Biochemist: Which surface does this minibinder cover on its target, sirohydrochlorin cobaltochelatase from Alteromonadaceae?

The target sequence is MKALLVVAHGSRRPQSNQEVVELAKQLAEKLSHYSQVHAAFLELVEPTIPQQIERCYQAGAKQITLYPHFLAAGTHVVNDLPRIIEQATNEHPDLTIELLPHLGGFDGLAEYISQAL

The starting binder is SNLTEKELIELAKEYFGDYAYDLIKDVKGKSKLERVYILMEYLRKYAPEDMSFSEFIKIARGLVNLNN

Structure prediction before any mutation:
Amino acid sequence: MKALLVVAHGSRRPQSNQEVVELAKQLAEKLSHYSQVHAAFLELVEPTIPQQIERCYQAGAKQITLYPHFLAAGTHVVNDLPRIIEQATNEHPDLTIELLPHLGGFDGLAEYISQAL
Amino acid sequence: SNLTEKELIELAKEYFGDYAYDLIKDVKGKSKLERVYILMEYLRKYAPEDMSFSEFIKIARGLVNLNN
Repeated sequence: MKALLVVAHGSRRPQSNQEVVELAKQLAEKLSHYSQVHAAFLELVEPTIPQQIERCYQAGAKQITLYPHFLAAGTHVVNDLPRIIEQATNEHPDLTIELLPHLGGFDGLAEYISQAL
Repeated sequence: SNLTEKELIELAKEYFGDYAYDLIKDVKGKSKLERVYILMEYLRKYAPEDMSFSEFIKIARGLVNLNN
């Protein structure tokens, strides 16, 4: 079974966090090869990324994909996500975690956005 | 919503500080696509930690709607 985590920094602005939750919900509806699609947060807000990894694993996911919903790869993102992944895969040796490029790192993003503006 | 230039500068300053003035200068005279590329370059250089996607779009729309 495969799970997808839409991961974000976490914000004191609840609407920012709700945007991430809604994105995860929309992706769950569109992506049939993931049995679980959830939001997870680095700071300030639960569920945290380690919590959501553990929940997905206990629900039967042996493969987890992390999608970093960040416009820029700040130092917290670059250091913290790999560390969290290493800790989870050390604790669960049969768990595989794939880290995708962050949102701002996808090719063609500027072209796509500019067409909508 | 369209932001005024003053409102756009104030919003951009929350994330880029005084580089917001440079951002505004850099986009004037540029095409819509070029302005989005310039904004993406500012993001890469200054890595704002808490900019949401909806705030990014608000800034981008403000930049592409600037006269000149």

Structural biologist: It covers a helical stretch at the target's C-terminal end, a neighbouring loop and a polar segment near the N-terminus. All structures and binding outcomes here are computed predictions, not measurements.

Biochemist: Does Glu49→Pro + Glu55→Asp in the binder favour or disfavour binding?

Structural biologist: It is predicted to favour binding, so this mutant becomes the running best. In the binder's loop, Glu49 only grazes target His9 and His76, whereas proline rests against His9. Next door, binder Asp50 gains a hydrogen bond to target Ser11. Position 55, in helix 4, has no lasting contact either way. Proline may steady the loop, but neither replacement is tested alone.

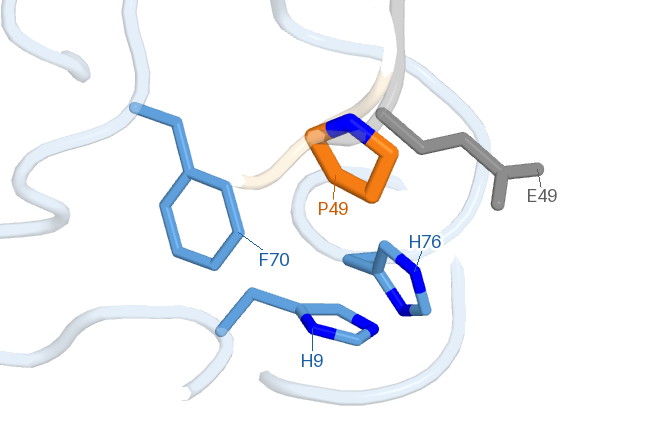
Glu49→Pro, with the old side chain gray, the new one orange, and target His9, Phe70 and His76 blue. Here and below, any dashes link polar atoms that lie close in one sampled model; the discussion ignores those that don't recur across predictions.

Biochemist: True or false: adding Phe56→Leu would boost affinity.

Structural biologist: True, predicted affinity goes up, and the replacement is kept. Both side chains reach from helix 4 to target Leu71 and Ile113, while binder Leu33 and Phe53 lose some packing. The smaller leucine may fit more comfortably, though the contacts don't clearly explain the gain.

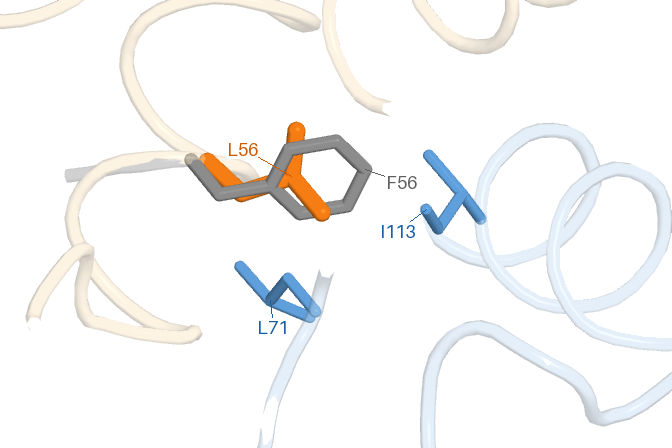
Phe56→Leu beside target Leu71 and Ile113.

Biochemist: If the binder carried Pro49→Asp + Phe53→Leu, would binding get stronger?

Structural biologist: No, it is expected to weaken. Asp49 keeps proline's contacts with target His9 and His76, adding Phe70 and a hydrogen bond to His76. In helix 4, however, Phe53 nestles against target Leu103, Leu109 and Tyr112, while leucine merely skims the surface. That loss plausibly outweighs the loop's new contacts.

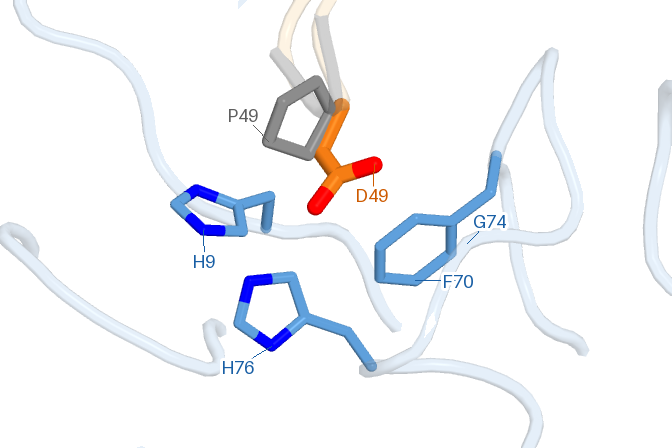
Pro49→Asp with target His9, Phe70, Gly74 and His76.

Biochemist: How does Tyr15→Ser + Asp50→Ile affect binding?

Structural biologist: The prediction strongly disfavours it, yielding no reliable bound arrangement. In the running best, Tyr15 in helix 1 hydrogen-bonds to target Arg13, while the loop's Asp50 forms a salt bridge with that arginine and a hydrogen bond with target Ser11. Serine has less reach and isoleucine has no charge, so together they probably dismantle this polar network.

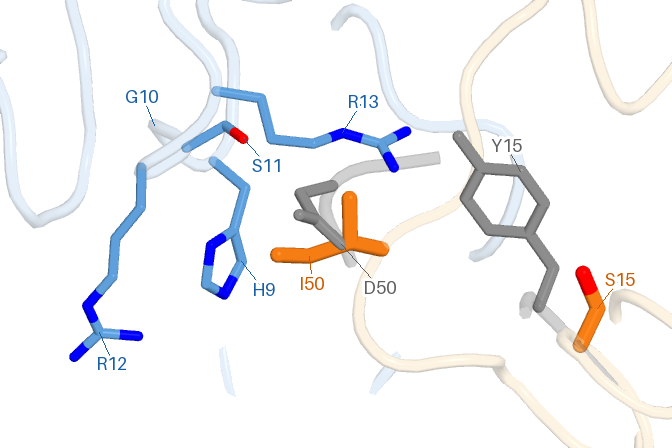
Tyr15→Ser + Asp50→Ile by the target loop from His9 to Arg13.

Biochemist: Is it true that Ala12→Met + Lys30→Leu would raise affinity?

Structural biologist: No, computed affinity goes down. Neither position, in helix 1 and a loop respectively, holds a target contact before or after. Elsewhere, binder Lys32 loses its packing against target Leu117, while binder Leu33 and Met40 gain contacts. Any cause seems indirect.

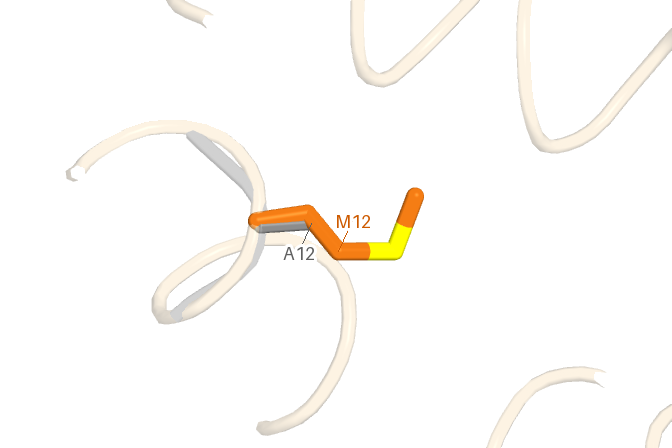
Ala12→Met, with no target residue near enough to draw.

Biochemist: Would Ala60→Ile make binding stronger?

Structural biologist: No, modelled binding is far weaker, and the binder cannot be placed with confidence. Ala60, in helix 4, lightly brushes target Ile113 and Leu117. There may be too little room for a bulky, branched side chain.

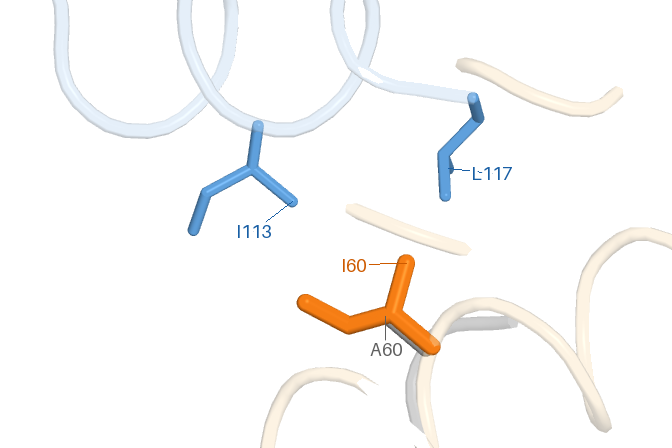
Ala60→Ile facing target Ile113 and Leu117.

Biochemist: Does Val36→Phe + Phe53→Leu help or hinder?

Structural biologist: It greatly hinders predicted binding, leaving no convincing complex. Val36, in helix 3, fits against target Ala110, Ile113 and Ser114, where a ring may crowd the interface. Binder position 53 also loses its ring again, so either replacement could contribute.

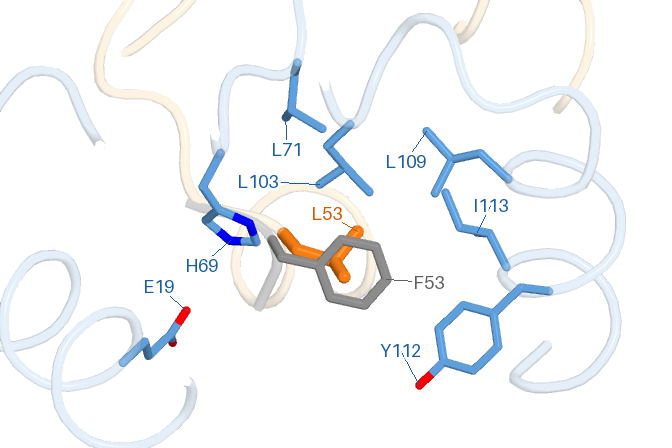
Phe53→Leu among target residues including Glu19, Leu103, Leu109 and Tyr112.

Biochemist: True or false: Met51→Leu + Ser54→Arg would increase affinity.

Structural biologist: False; predicted affinity falls sharply, with no dependable docking. The binder's loop residue Met51 normally lies against target Leu71, and Ser54 in helix 4 hydrogen-bonds to target Glu19 through both backbone and side chain. Arginine complements glutamate's charge but may be too long for that close arrangement. Its effect can't be separated from leucine's.

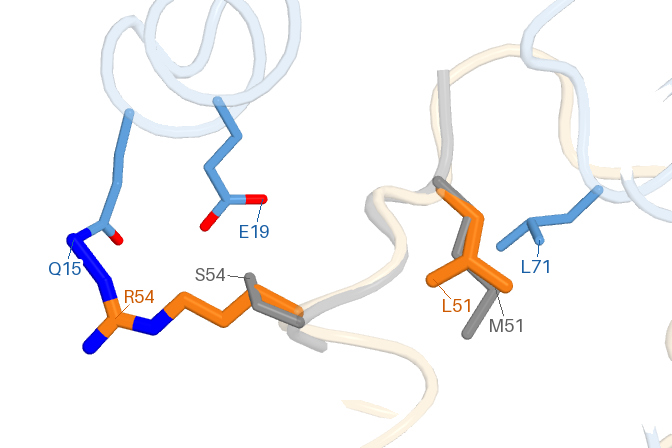
Met51→Leu + Ser54→Arg with target Gln15, Glu19 and Leu71.

Biochemist: With Met51→Phe alone, would the binder hold more tightly?

Structural biologist: No, it is expected to hold much more weakly. Phenylalanine still meets target Leu71, and the binder's loop even gains contacts with target Phe70 and Ser16, although binder Lys32 stops packing against target Leu117. These changes don't explain so large a drop; perhaps methionine's flexible, unbranched shape matters.

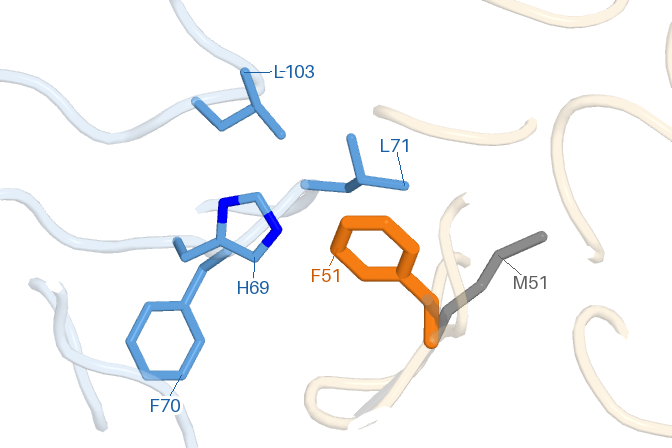
Met51→Phe near target His69, Phe70, Leu71 and Leu103.

Biochemist: Is Met40→Ala favourable or unfavourable?

Structural biologist: Highly unfavourable in the prediction, and the binder's placement becomes uncertain. Met40 extends from helix 3 to target Ala110 and Ile113. Alanine probably leaves a gap in that hydrophobic packing.

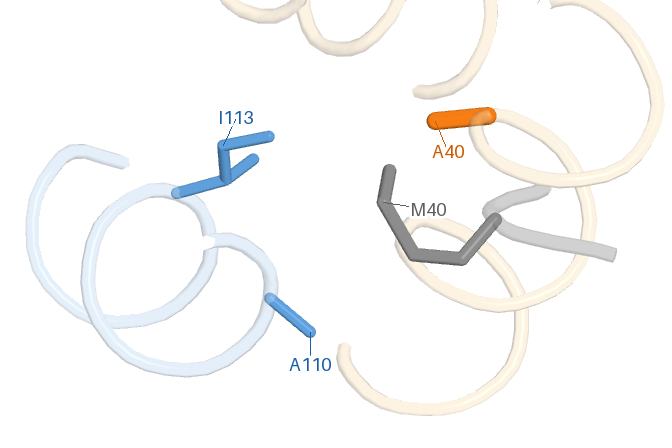
Met40→Ala, overlaid on the earlier design's pose, with target Ala110 and Ile113.

Biochemist: True or false: Phe53→Gln would improve affinity.

Structural biologist: False; computed affinity drops steeply, and no trustworthy pose emerges. This mutant isolates binder position 53. A polar amide is presumably a poor substitute for the ring against target Leu103, Leu109 and Tyr112.

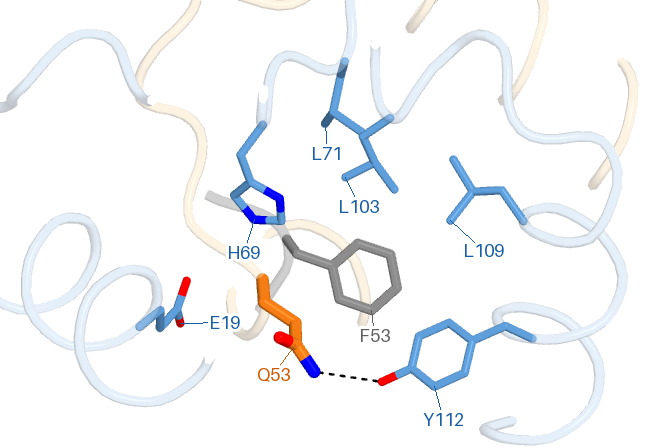
Phe53→Gln amid target residues including Leu103, Leu109 and Tyr112.

Biochemist: If the binder carried Ile57→Ala, would binding strengthen?

Structural biologist: No, it is predicted to weaken greatly, without a well-defined complex. Ile57, in helix 4, leans on target Ile113, and alanine's methyl group is probably too short to cover that nonpolar surface.

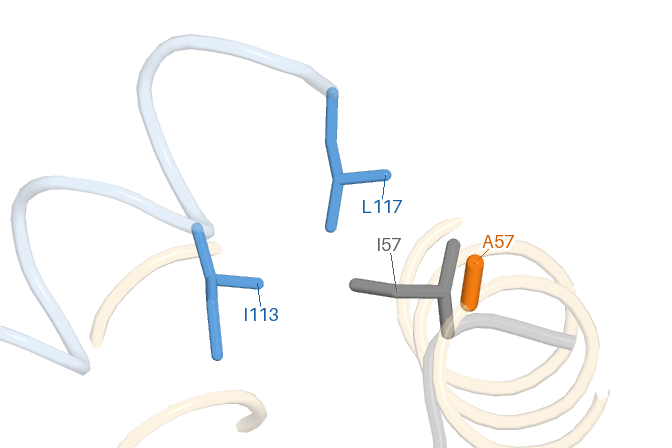
Ile57→Ala opposite target Ile113 and Leu117.

Biochemist: What does Met40→Glu + Asp50→His do to binding?

Structural biologist: It heavily disfavours modelled binding, and the interface can't be reliably described. Glutamate brings charge to where methionine meets target Ala110 and Ile113, while histidine removes the negative partner of target Arg13. Both are plausible causes.

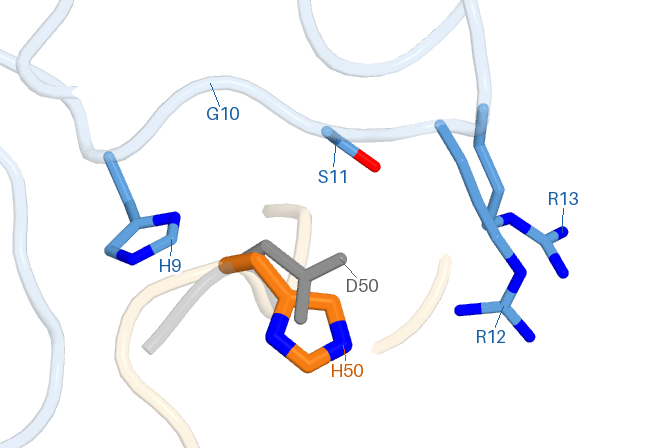
Asp50→His alongside the target loop containing Ser11 and Arg13.

Biochemist: True or false: Tyr37→Glu + Leu43→Thr would boost affinity.

Structural biologist: True, predicted affinity rises greatly, making this mutant the running best. Both positions lie in helix 3. Tyr37 presses on target Ala110, which glutamate hardly reaches, and Thr43 retains leucine's contact with target Leu71. Binder Leu33 gains target Glu111 and Ser114, and binder Met40 gains target Leu109, while binder Leu56 and Val64 lose target Ile113 and Leu117, respectively. Smaller side chains may let helix 3 settle better, but the credit belongs to the pair.

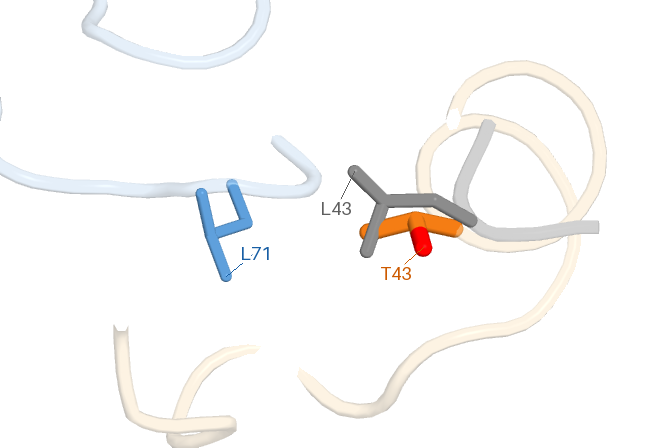
Leu43→Thr next to target Leu71.

Biochemist: Would adding Leu33→Lys + Pro49→Gly strengthen binding?

Structural biologist: No, it is expected to weaken instead. In helix 3, lysine only grazes target Glu111 and Ser114, where leucine packs, and it forms no salt bridge. Glycine loosens the loop's contact with target His9 and may make the backbone too flexible.

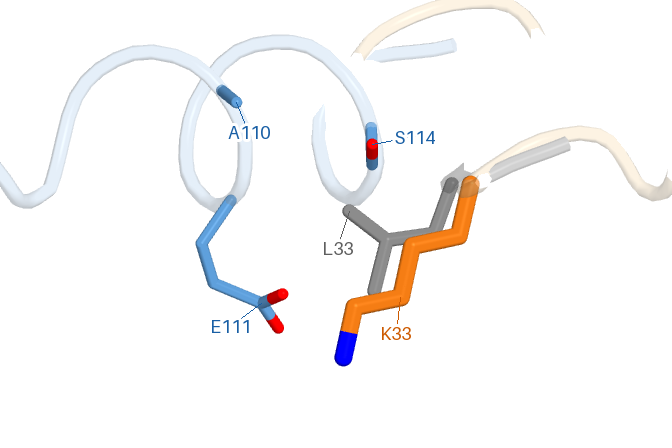
Leu33→Lys with target Ala110, Glu111 and Ser114.

Biochemist: Does Pro49→Ile + Leu56→Val favour or disfavour binding?

Structural biologist: It disfavours predicted binding. In the loop, isoleucine keeps target His9 and adds Phe70, while valine in helix 4 still touches target Leu71. The contacts don't account for the decline; proline's rigidity or leucine's reach may be missed.

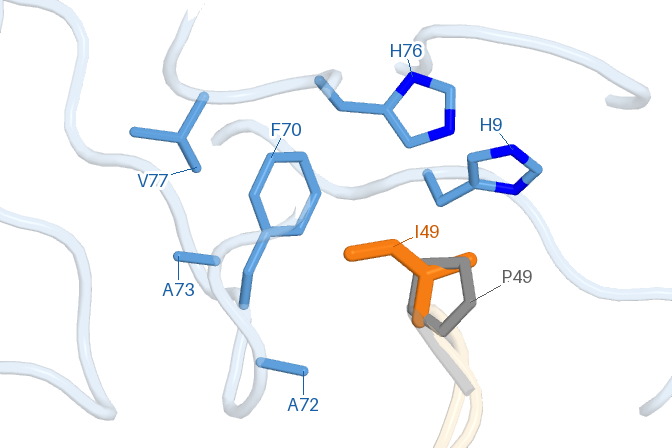
Pro49→Ile near target residues including His9, Phe70 and His76.

Biochemist: Which design ranks best overall?

Structural biologist: The one carrying Tyr37→Glu + Leu43→Thr + Glu49→Pro + Glu55→Asp + Phe56→Leu. It is predicted to bind far better than the start, with a confidently modelled interface.

Its sequence is SNLTEKELIELAKEYFGDYAYDLIKDVKGKSKLERVEILMEYTRKYAPPDMSFSDLIKIARGLVNLNN

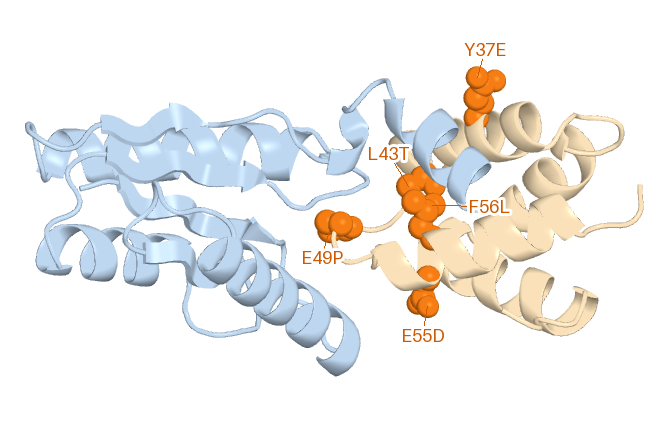
The final complex, with the target pale blue, the binder pale orange and side chains that differ from the start as orange spheres.

Biochemist: What does this target want from a binder?

Structural biologist: The predictions favour a closely fitted hydrophobic centre: binder Val36, Met40, Phe53 and Ile57 against the target patch of Leu103, Leu109, Ala110 and Ile113, with binder Met51 and Leu56 on target Leu71. Single replacements support a long nonpolar side chain at 40, a flexible one at 51, a ring over an amide at 53, leucine over phenylalanine at 56, aliphatic bulk at 57 and a small residue at 60.

At the polar edge, they favour binder Asp50 and Tyr15 around target Arg13, which also pairs with binder Glu14, and binder Ser54 at target Glu19. They also favour binder Leu33, Pro49 and the Glu37 and Thr43 pair, though all these preferences come from combined replacements.

They argue against trimming binder positions 40 and 57, making the centre polar, adding bulk at 36 or 60, or removing the acid at 50. Extra contacts alone don't ensure better predicted binding, so shape and chemical fit appear to be the better guide.